Engineer: The target is acyl carrier protein from Verrucomicrobiaceae: MKVEARLKKIIVDQLGVTADKVVLTADLFKDLGADSLDAVELVMACEEEFNLSIRDEDAAKIRTVGDTLKTLIELGAR

The starting nanobody, numbered sequentially along its chain, is: QVQLVESGGGSVQAGGSLRLSCAASGNTDSISIMGWFRQGPGKEREGVASILEGFSATYYTDSVKGRFTISQDNAKNTIYLQMNSLKPEDTAMYFCAGTDLSGYELGDFEAFVYWGRGTQVTVSS

Structure prediction before any mutation:
């Protein structure tokens, strides 16, 4: 399954949103309703799925779904 | 092996419309971004539109916004370019292209790896 599809599934599952709401410009907090605990759990789910480590400074760059995808790609997600 | 095959090119009067298709075959799991490029007479090849298939996110160069629409049929590994309100300056060879996500951002047309042979679009006055 492609990286982008796996990320979309993680977001749907973790935030309880419908897939049609998960667009690249969607703000995880304002648009998709994530709170701070949701953000931590989302990062952990991504680390597990893509077998990588996301440092706090990289996680701080994440606001949108697109930011998340870009961060994962830069960290070597496959 | 990945193959990209364009179709739908042709000649049309200014103000007209054309729809291009690009079918991808082979190891298409290696393609996450597909796009359209064009090269007019005596010009450098330029990116026109791209789409990230998993999110259906699109990007357009400024000169075609509002006139061109990129879309996809996920079941057939095919993308389309609906070209409306065509102008003589849209005359070009149109190429389908694809790439994976490695080191690539949506709207960055410089790292496409897979290329079709192109289809000619000619817009007359």
């Amino acid at each position: 399954m492609k990286v982008e599809a796996r990320l979309k599934k993680i977001i749907v599952d973790q935030l309880g949103v419908t897939a049609d709401k998960v667009v690249l410009t969607a703000d995880l907090f304002k648009d998709l309703g994530a709170d701070s605990l949701d953000a931590v759990e989302l990062v952990m789910a991504c680390e597990e799925e893509f077998n990588l480590s996301i440092r706090d400074e990289d996680a701080a760059k994440i606001r949108t779904v697109g930011d998340t995808l870009k961060t994962l790609i830069e960290l070597g997600a496959r | 092996q990945v193959q990209l095959v364009e179709s739908g090119g042709g000649s049309v009067q200014a103000g007209g419309s054309l729809r291009l298709s690009c079918a991808a075959s082979g190891n298409t799991d290696s393609i996450s971004i597909m796009g359209w490029f064009r090269q007019g007479p005596g010009k450098e090849r330029e990116g026109v539109a791209s789409i990230l298939e998993g999110f259906s996110a699109t990007y357009y160069t400024d000169s075609v916004k509002g006139r061109f629409t990129i879309s996809q049929d996920n079941a057939k590994n095919t993308i389309y370019l609906q070209m409306n309100s065509l102008k003589p300056e849209d005359t070009a060879m149109y190429f389908c292209a694809g790439t994976d996500l490695s080191g690539y951002e949506l709207g960055d047309f410089e790292a496409f790896v897979y290329w079709g042979r192109g289809t000619q679009v000619t817009v007359s006055s």

Analyst: Every structure and binding change here is a computational prediction rather than a measurement.

Engineer: The first mutation is Gly54 to Val in the binder's CDR2. The starting design has no reliable pose, so the glycine has no contacts to assign. Is this variant a stronger binder?

Analyst: Yes, it is predicted to be far stronger, and it becomes the incumbent. Val54 rests against target Glu4, Ala5 and Lys8, all helical, and its backbone hydrogen-bonds to Lys8. Valine probably helps by adding a compact nonpolar surface and restricting a flexible loop.

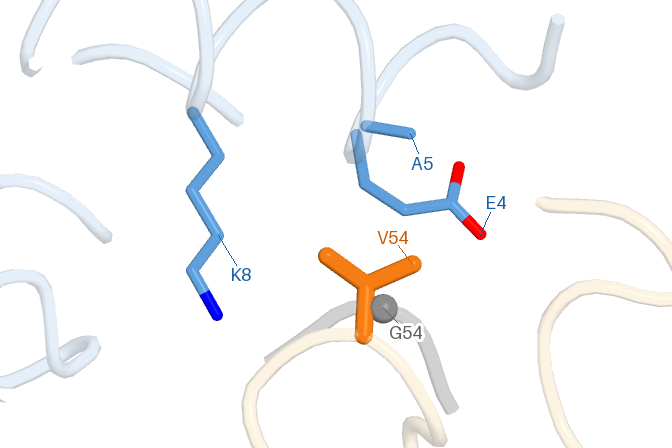
Gly54 to Val, with the old residue in gray, the new one in orange, and target Glu4, Ala5 and Lys8 in blue. Throughout, dashed lines are the polar contacts of just the one model drawn; some don't hold up in repeat predictions, and the text doesn't count them.

Engineer: Next, that Val54 goes to Met, along with Leu101 to Lys in CDR3, where the leucine contacts target Glu4, Leu69 and Ile73. Say what the pair does to the interaction.

Analyst: It loosens the predicted interaction greatly, leaving no dependable pose. Methionine may be too long for the space beside the helix, and lysine brings charge to a largely nonpolar patch. Either could be responsible.

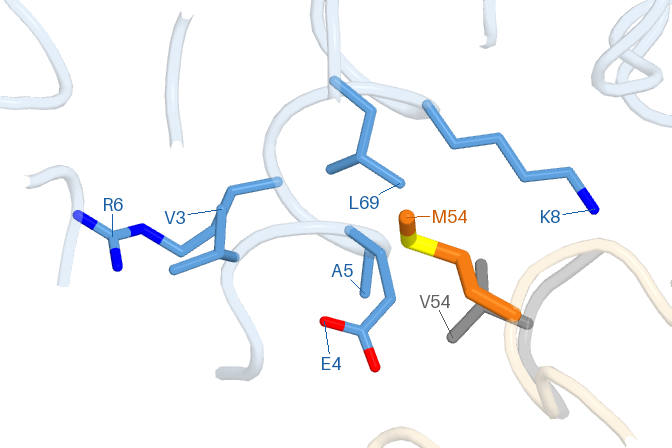
Val54 to Met, laid onto the earlier pose near target Glu4, Ala5 and Lys8.

Engineer: What's the likely effect of Leu101 to Phe together with Leu52 to Ile? Leu52, in CDR2, lies against target Leu24.

Analyst: Likely a loss in binding. Phe101 keeps the leucine's three partners, but Ile52 only grazes target Leu24. Binder Phe55 also loses target Lys8 and Val22, and binder Ala57 loses Leu24. The altered shapes may unseat CDR2, though their effects can't be separated here.

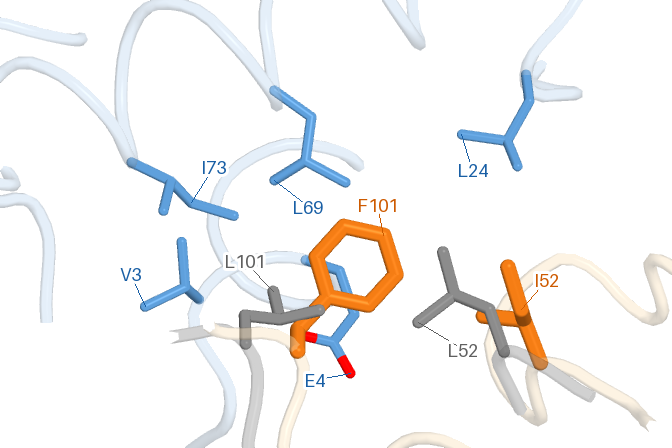
Leu101 to Phe and Leu52 to Ile, with target Glu4, Leu24, Leu69 and Ile73.

Engineer: Glu105 in CDR3 forms a salt bridge with target Lys70. Is Glu105 to Tyr predicted to improve on the incumbent?

Analyst: No, it is roughly equal, so Glu105 stays. Tyrosine makes only glancing contact with Lys70, which suggests that the salt bridge adds little. Exposed charge pairs often gain little over their interactions with water.

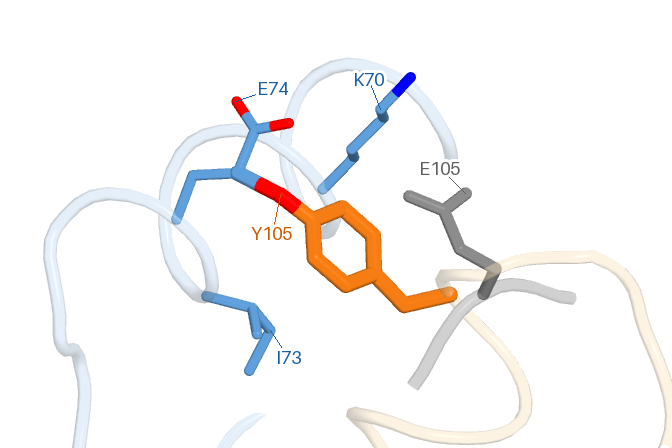
Glu105 to Tyr, beside target Lys70, Ile73 and Glu74.

Engineer: Take Ser56 to Asp in CDR2 and Glu110 to Asp in CDR3. Neither original residue has a lasting target contact. Tag the variant as better, worse or a tie.

Analyst: Better, by prediction, and both mutations join Val54 in the incumbent. Neither aspartate touches the target consistently, so the contacts don't explain the gain or show which mutation matters.

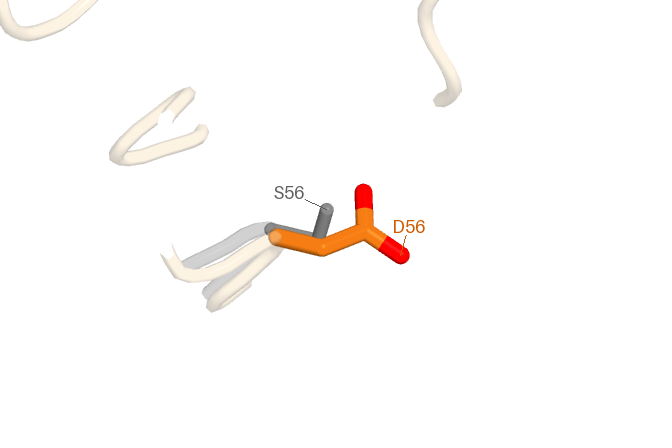
Ser56 to Asp, with no target residue near enough to draw.

Engineer: Phe55 in CDR2 nestles among target Glu4, Lys8, Val22, Leu24 and Val65. Is the Phe55 to Leu variant a stronger binder?

Analyst: No, it is predicted to be much weaker, with no reliable placement on the target. Leucine is still hydrophobic, but it probably lacks the breadth that lets the ring span those five residues.

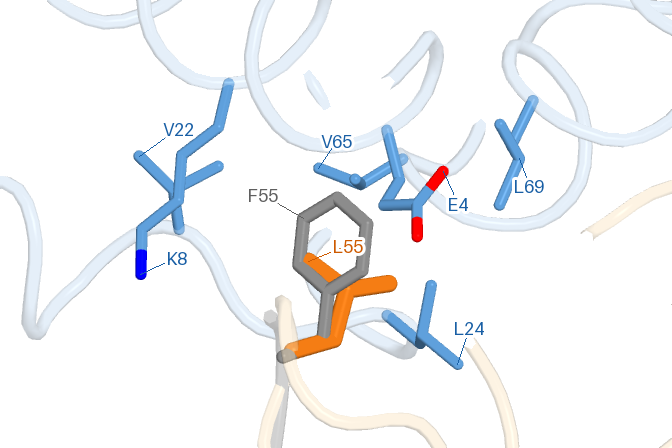
Phe55 to Leu, laid onto the earlier pose among target Glu4, Lys8, Val22, Leu24 and Val65.

Engineer: Now Phe55 to Leu comes with Asp56 to Ser, reverting a binder neighbor that has no regular target contact. Say what that does to the interaction.

Analyst: It loosens the modelled interaction sharply, and again no convincing pose emerges. Restoring serine next door apparently can't compensate for the missing ring.

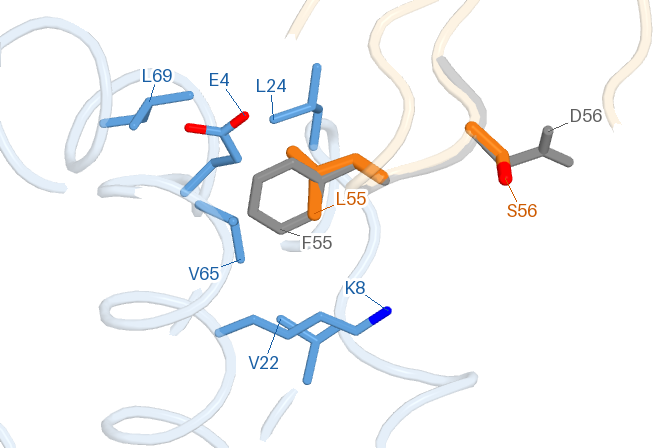
Phe55 to Leu and Asp56 to Ser, laid onto the earlier pose by target Lys8, Val22 and Leu24.

Engineer: What's the likely effect of Phe55 to Leu with Tyr104 to Phe? Tyr104, in CDR3, doesn't steadily touch the target.

Analyst: Likely a large loss in binding, with the pose uncertain. Leu55 alone does as much, so this says little about Phe104.

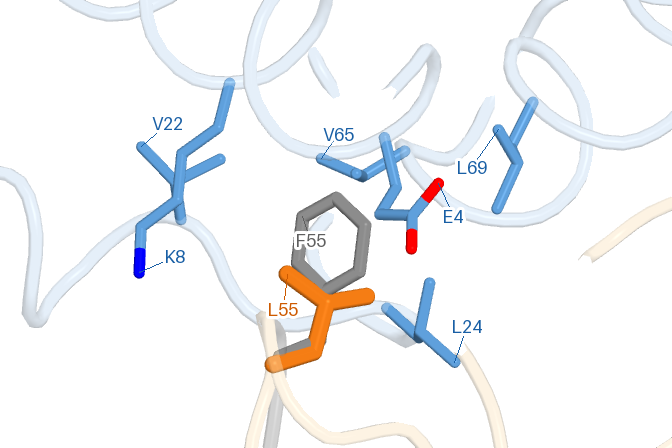
Phe55 to Leu, overlaid on the earlier pose with target Val22, Leu24, Val65 and Leu69.

Engineer: Another variant pairs Phe55 to Leu with Asp110 to Glu, reverting the other binder aspartate, which also lacks a stable contact. Is it predicted to improve on the incumbent?

Analyst: No, it is a long step backward and has no trustworthy pose. The lost ring is again the simplest explanation. The incumbent keeps Phe55 and both aspartates.

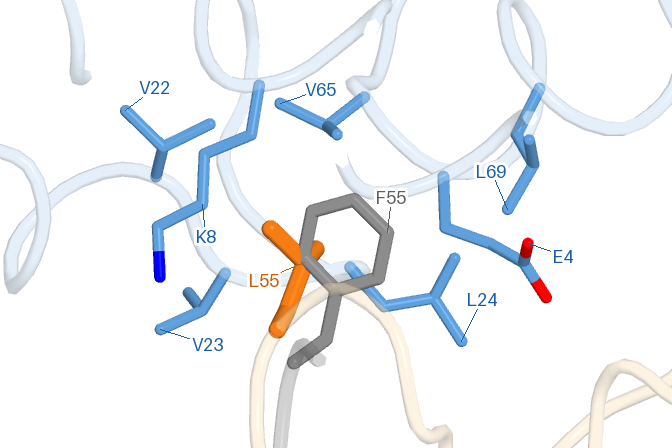
Phe55 to Leu, with target Glu4, Lys8, Val22, Val23 and Leu24.

Engineer: Binder Leu52 now contacts target Glu4 and Leu24, while binder Tyr104 still has no regular partner. Tag Leu52 to Ile plus Tyr104 to Trp as better, worse or a tie.

Analyst: Worse, as computed. Trp104 reaches target Leu24, Leu69 and Lys70, and binder Phe55 gains Leu69, but Ile52 loses Glu4 and only brushes Leu24. Isoleucine branches nearer the backbone than leucine and may fit poorly, although the bulky tryptophan could have its own cost.

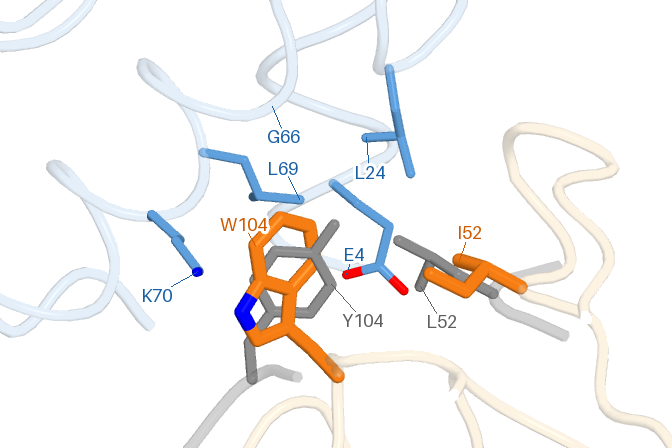
Tyr104 to Trp and Leu52 to Ile, with target Glu4, Leu24, Leu69 and Lys70.

Engineer: Keep to that leucine against target Glu4 and Leu24. Is the Leu52 to Trp variant a stronger binder?

Analyst: No, it is expected to be far weaker. Trp52 hydrogen-bonds to target Glu4 and meets Leu24 and Leu69. Binder Phe55 gains Leu69 too, but loses target Lys8 and Val22, and binder Val54 stops packing against Lys8. The large ring seems to make its contacts by displacing its neighbors from more valuable ones.

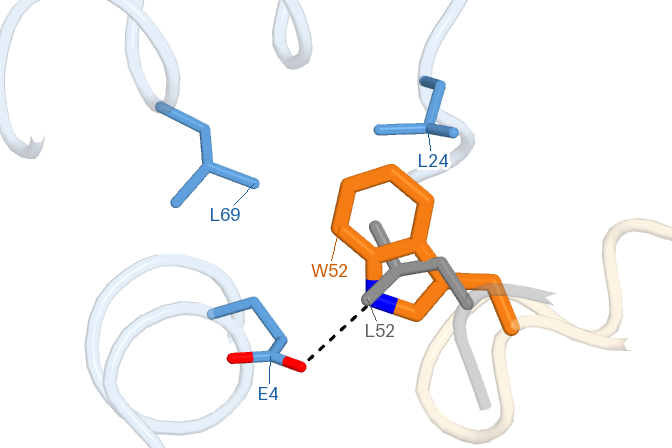
Leu52 to Trp, with target Glu4, Leu24 and Leu69.

Engineer: The same Leu52 goes to Tyr, alongside Leu101 to His at the binder position touching target Glu4, Leu69 and Ile73. Say what these do to the interaction.

Analyst: They greatly loosen it in the prediction. Tyr52 lies against target Glu4, Leu24 and Leu69, but His101 holds no lasting contact and binder Phe55 loses target Val22. Histidine may be too polar for its patch, and tyrosine may crowd CDR2.

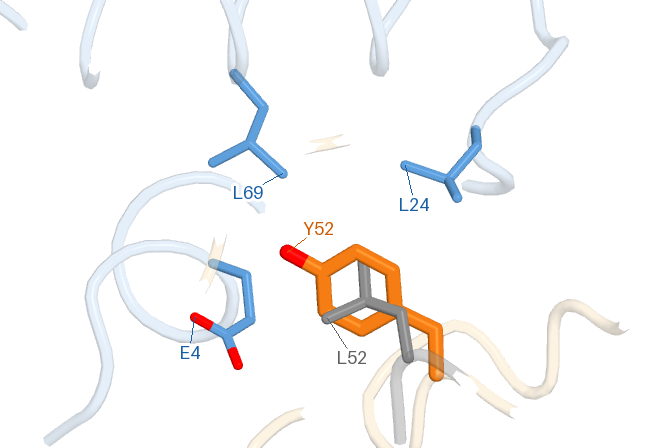
Leu52 to Tyr, with target Glu4, Leu24 and Leu69.

Engineer: Asp29 in CDR1 just grazes target Lys2. What's the likely effect of Asp29 to Glu with Tyr104 to Phe, replacing the binder's unengaged tyrosine?

Analyst: Likely a gain in binding, and both mutations enter the incumbent. Glu29 still only grazes Lys2, while Phe104 settles against target Leu69 and Lys70. Without a hydroxyl to keep hydrated, the ring may sit more easily on the leucine and the lysine's hydrocarbon stem. That is plausible, but neither mutation is tested alone.

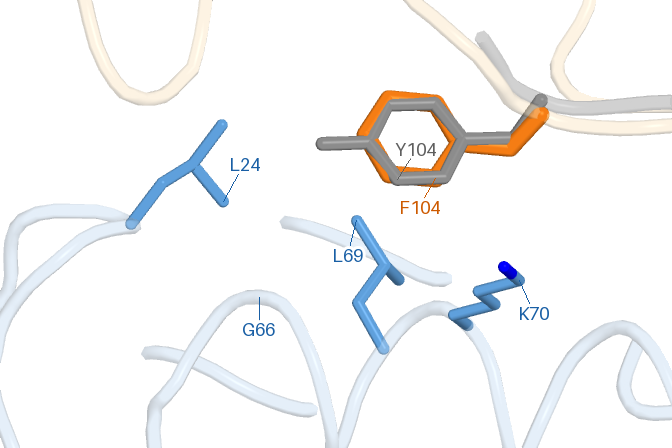
Tyr104 to Phe, with target Leu24, Gly66, Leu69 and Lys70.

Engineer: The backbone of Ile31 in CDR1 hydrogen-bonds to target Lys2, and binder Leu52 still contacts target Glu4 and Leu24. Is Ile31 to Arg with Leu52 to Ile predicted to be an improvement?

Analyst: No, a big step backward. Arg31 keeps the backbone bond, binder Glu29 gains a hydrogen bond to the backbone of target Met1, and binder Phe104 adds target Ile73. Yet Ile52 loses Glu4 and scarcely reaches Leu24. That recurring poor contact makes isoleucine a suspect, without clearing arginine.

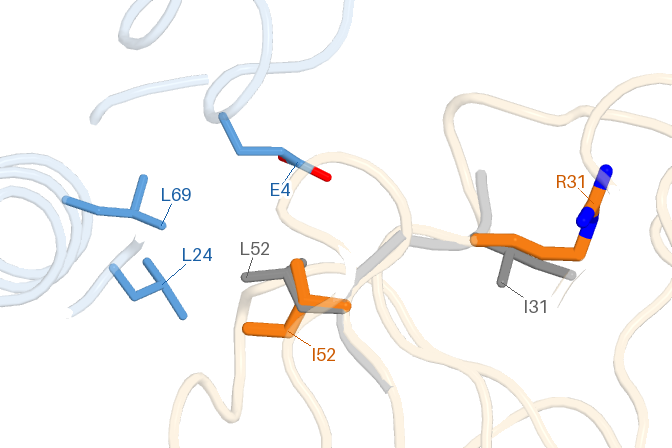
Leu52 to Ile and Ile31 to Arg, with target Glu4, Leu24 and Leu69.

Engineer: Phe55 to Gln replaces the binder's ring among target Glu4, Lys8, Val22, Leu24 and Val65, and Glu105 to Thr replaces its salt bridge to target Lys70. Tag the pair as better, worse or a tie.

Analyst: Far worse by prediction, with no credible pose. A polar glutamine in that mostly nonpolar site is the likelier cause, since Tyr105 gives up the salt bridge without a notable penalty.

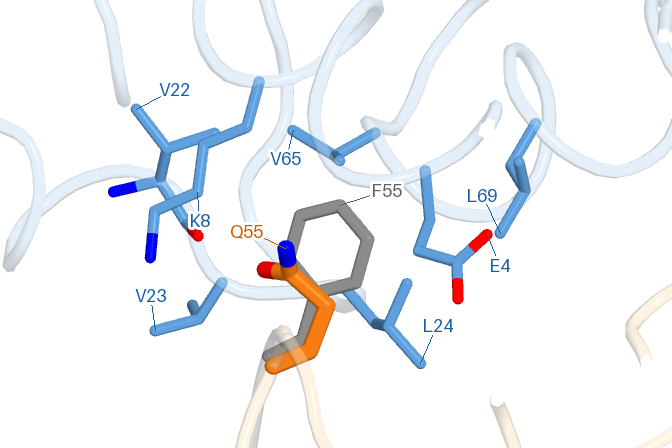
Phe55 to Gln, laid onto the earlier pose among target Glu4, Lys8, Val22, Leu24 and Val65.

Engineer: Now Leu101 to Phe comes alone, where the binder meets target Glu4, Leu69 and Ile73. Is this variant a stronger binder?

Analyst: No, its computed binding is much weaker. Phe101 keeps Leu69 and Ile73 but loses Glu4. Binder Phe104 loses target Lys70, while binder Phe55 picks up target Val23. The ring probably shifts the surrounding packing, so shape appears to matter here as well as hydrophobicity.

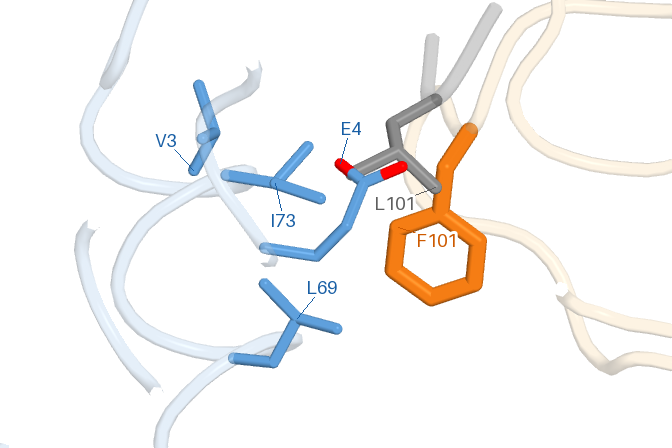
Leu101 to Phe, with target Val3, Glu4, Leu69 and Ile73.

Engineer: Glu53 in CDR2 forms a salt bridge with target Lys2, as binder Glu105 does with target Lys70. Say what Glu53 to Phe with Glu105 to Leu does to the interaction.

Analyst: It loosens the predicted interaction severely. Leu105 still leans on Lys70, but Phe53 finds no steady partner and binder Leu52 loses target Glu4. Given the tolerance for Tyr105, the change at 53 may matter more, though both bridges disappear together.

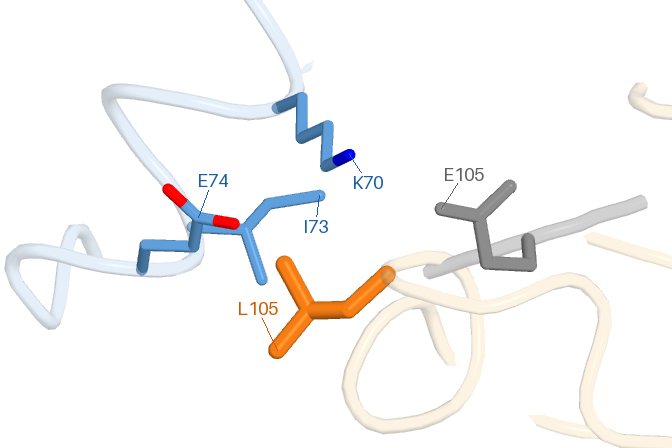
Glu105 to Leu, with the old binder laid onto the new pose beside target Lys70, Ile73 and Glu74.

Engineer: Which design is best overall?

Analyst: The incumbent carrying Asp29 to Glu, Gly54 to Val, Ser56 to Asp, Tyr104 to Phe and Glu110 to Asp. It has a confidently modelled interface and is predicted to bind far better than the start. Its sequence is: QVQLVESGGGSVQAGGSLRLSCAASGNTESISIMGWFRQGPGKEREGVASILEVFDATYYTDSVKGRFTISQDNAKNTIYLQMNSLKPEDTAMYFCAGTDLSGFELGDFDAFVYWGRGTQVTVSS

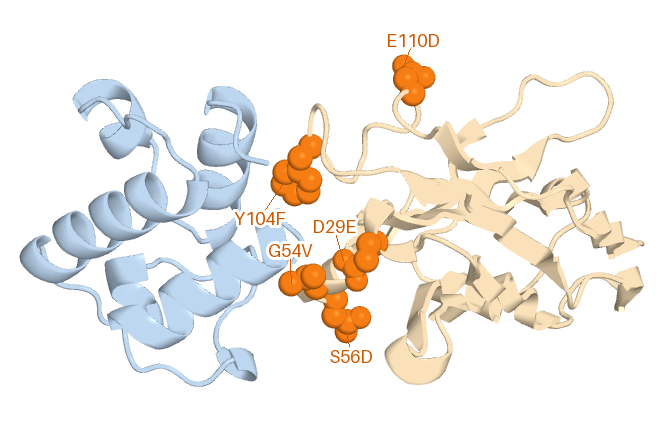
The final complex, with the target in pale blue, the binder in pale orange and side chains that differ from the start as orange spheres.

Engineer: What does this target want from a binder?

Analyst: The predictions favor closely fitted nonpolar side chains in CDR2 and CDR3. They favor a compact valine at binder position 54 against target Glu4 and Ala5, and phenylalanine at 55 spanning target Glu4, Lys8, Val22, Leu24 and Val65. Leucine is preferred at 52, against target Glu4 and Leu24, and at 101, against Glu4, Leu69 and Ile73. Binder Phe104, on target Leu69 and Lys70, is favored together with Glu29. Binder Asp56 and Asp110 help as a pair, for no evident reason.

Around that core, binder Ala57 touches target Leu24, binder Ser32 hydrogen-bonds to target Glu4, and target Lys2 is held by the binder's Ile31 backbone and Glu53, whose charge is probably worth keeping. The salt bridge from binder Glu105 looks more dispensable.

The predictions argue against leucine at 55, tryptophan at 52 and phenylalanine at 101. With less certainty, because they come paired with other mutations, they also discourage isoleucine or tyrosine at 52, methionine at 54, and polar residues at 55 or 101. Added contacts appear to be a poor trade when they disturb the packing of this core.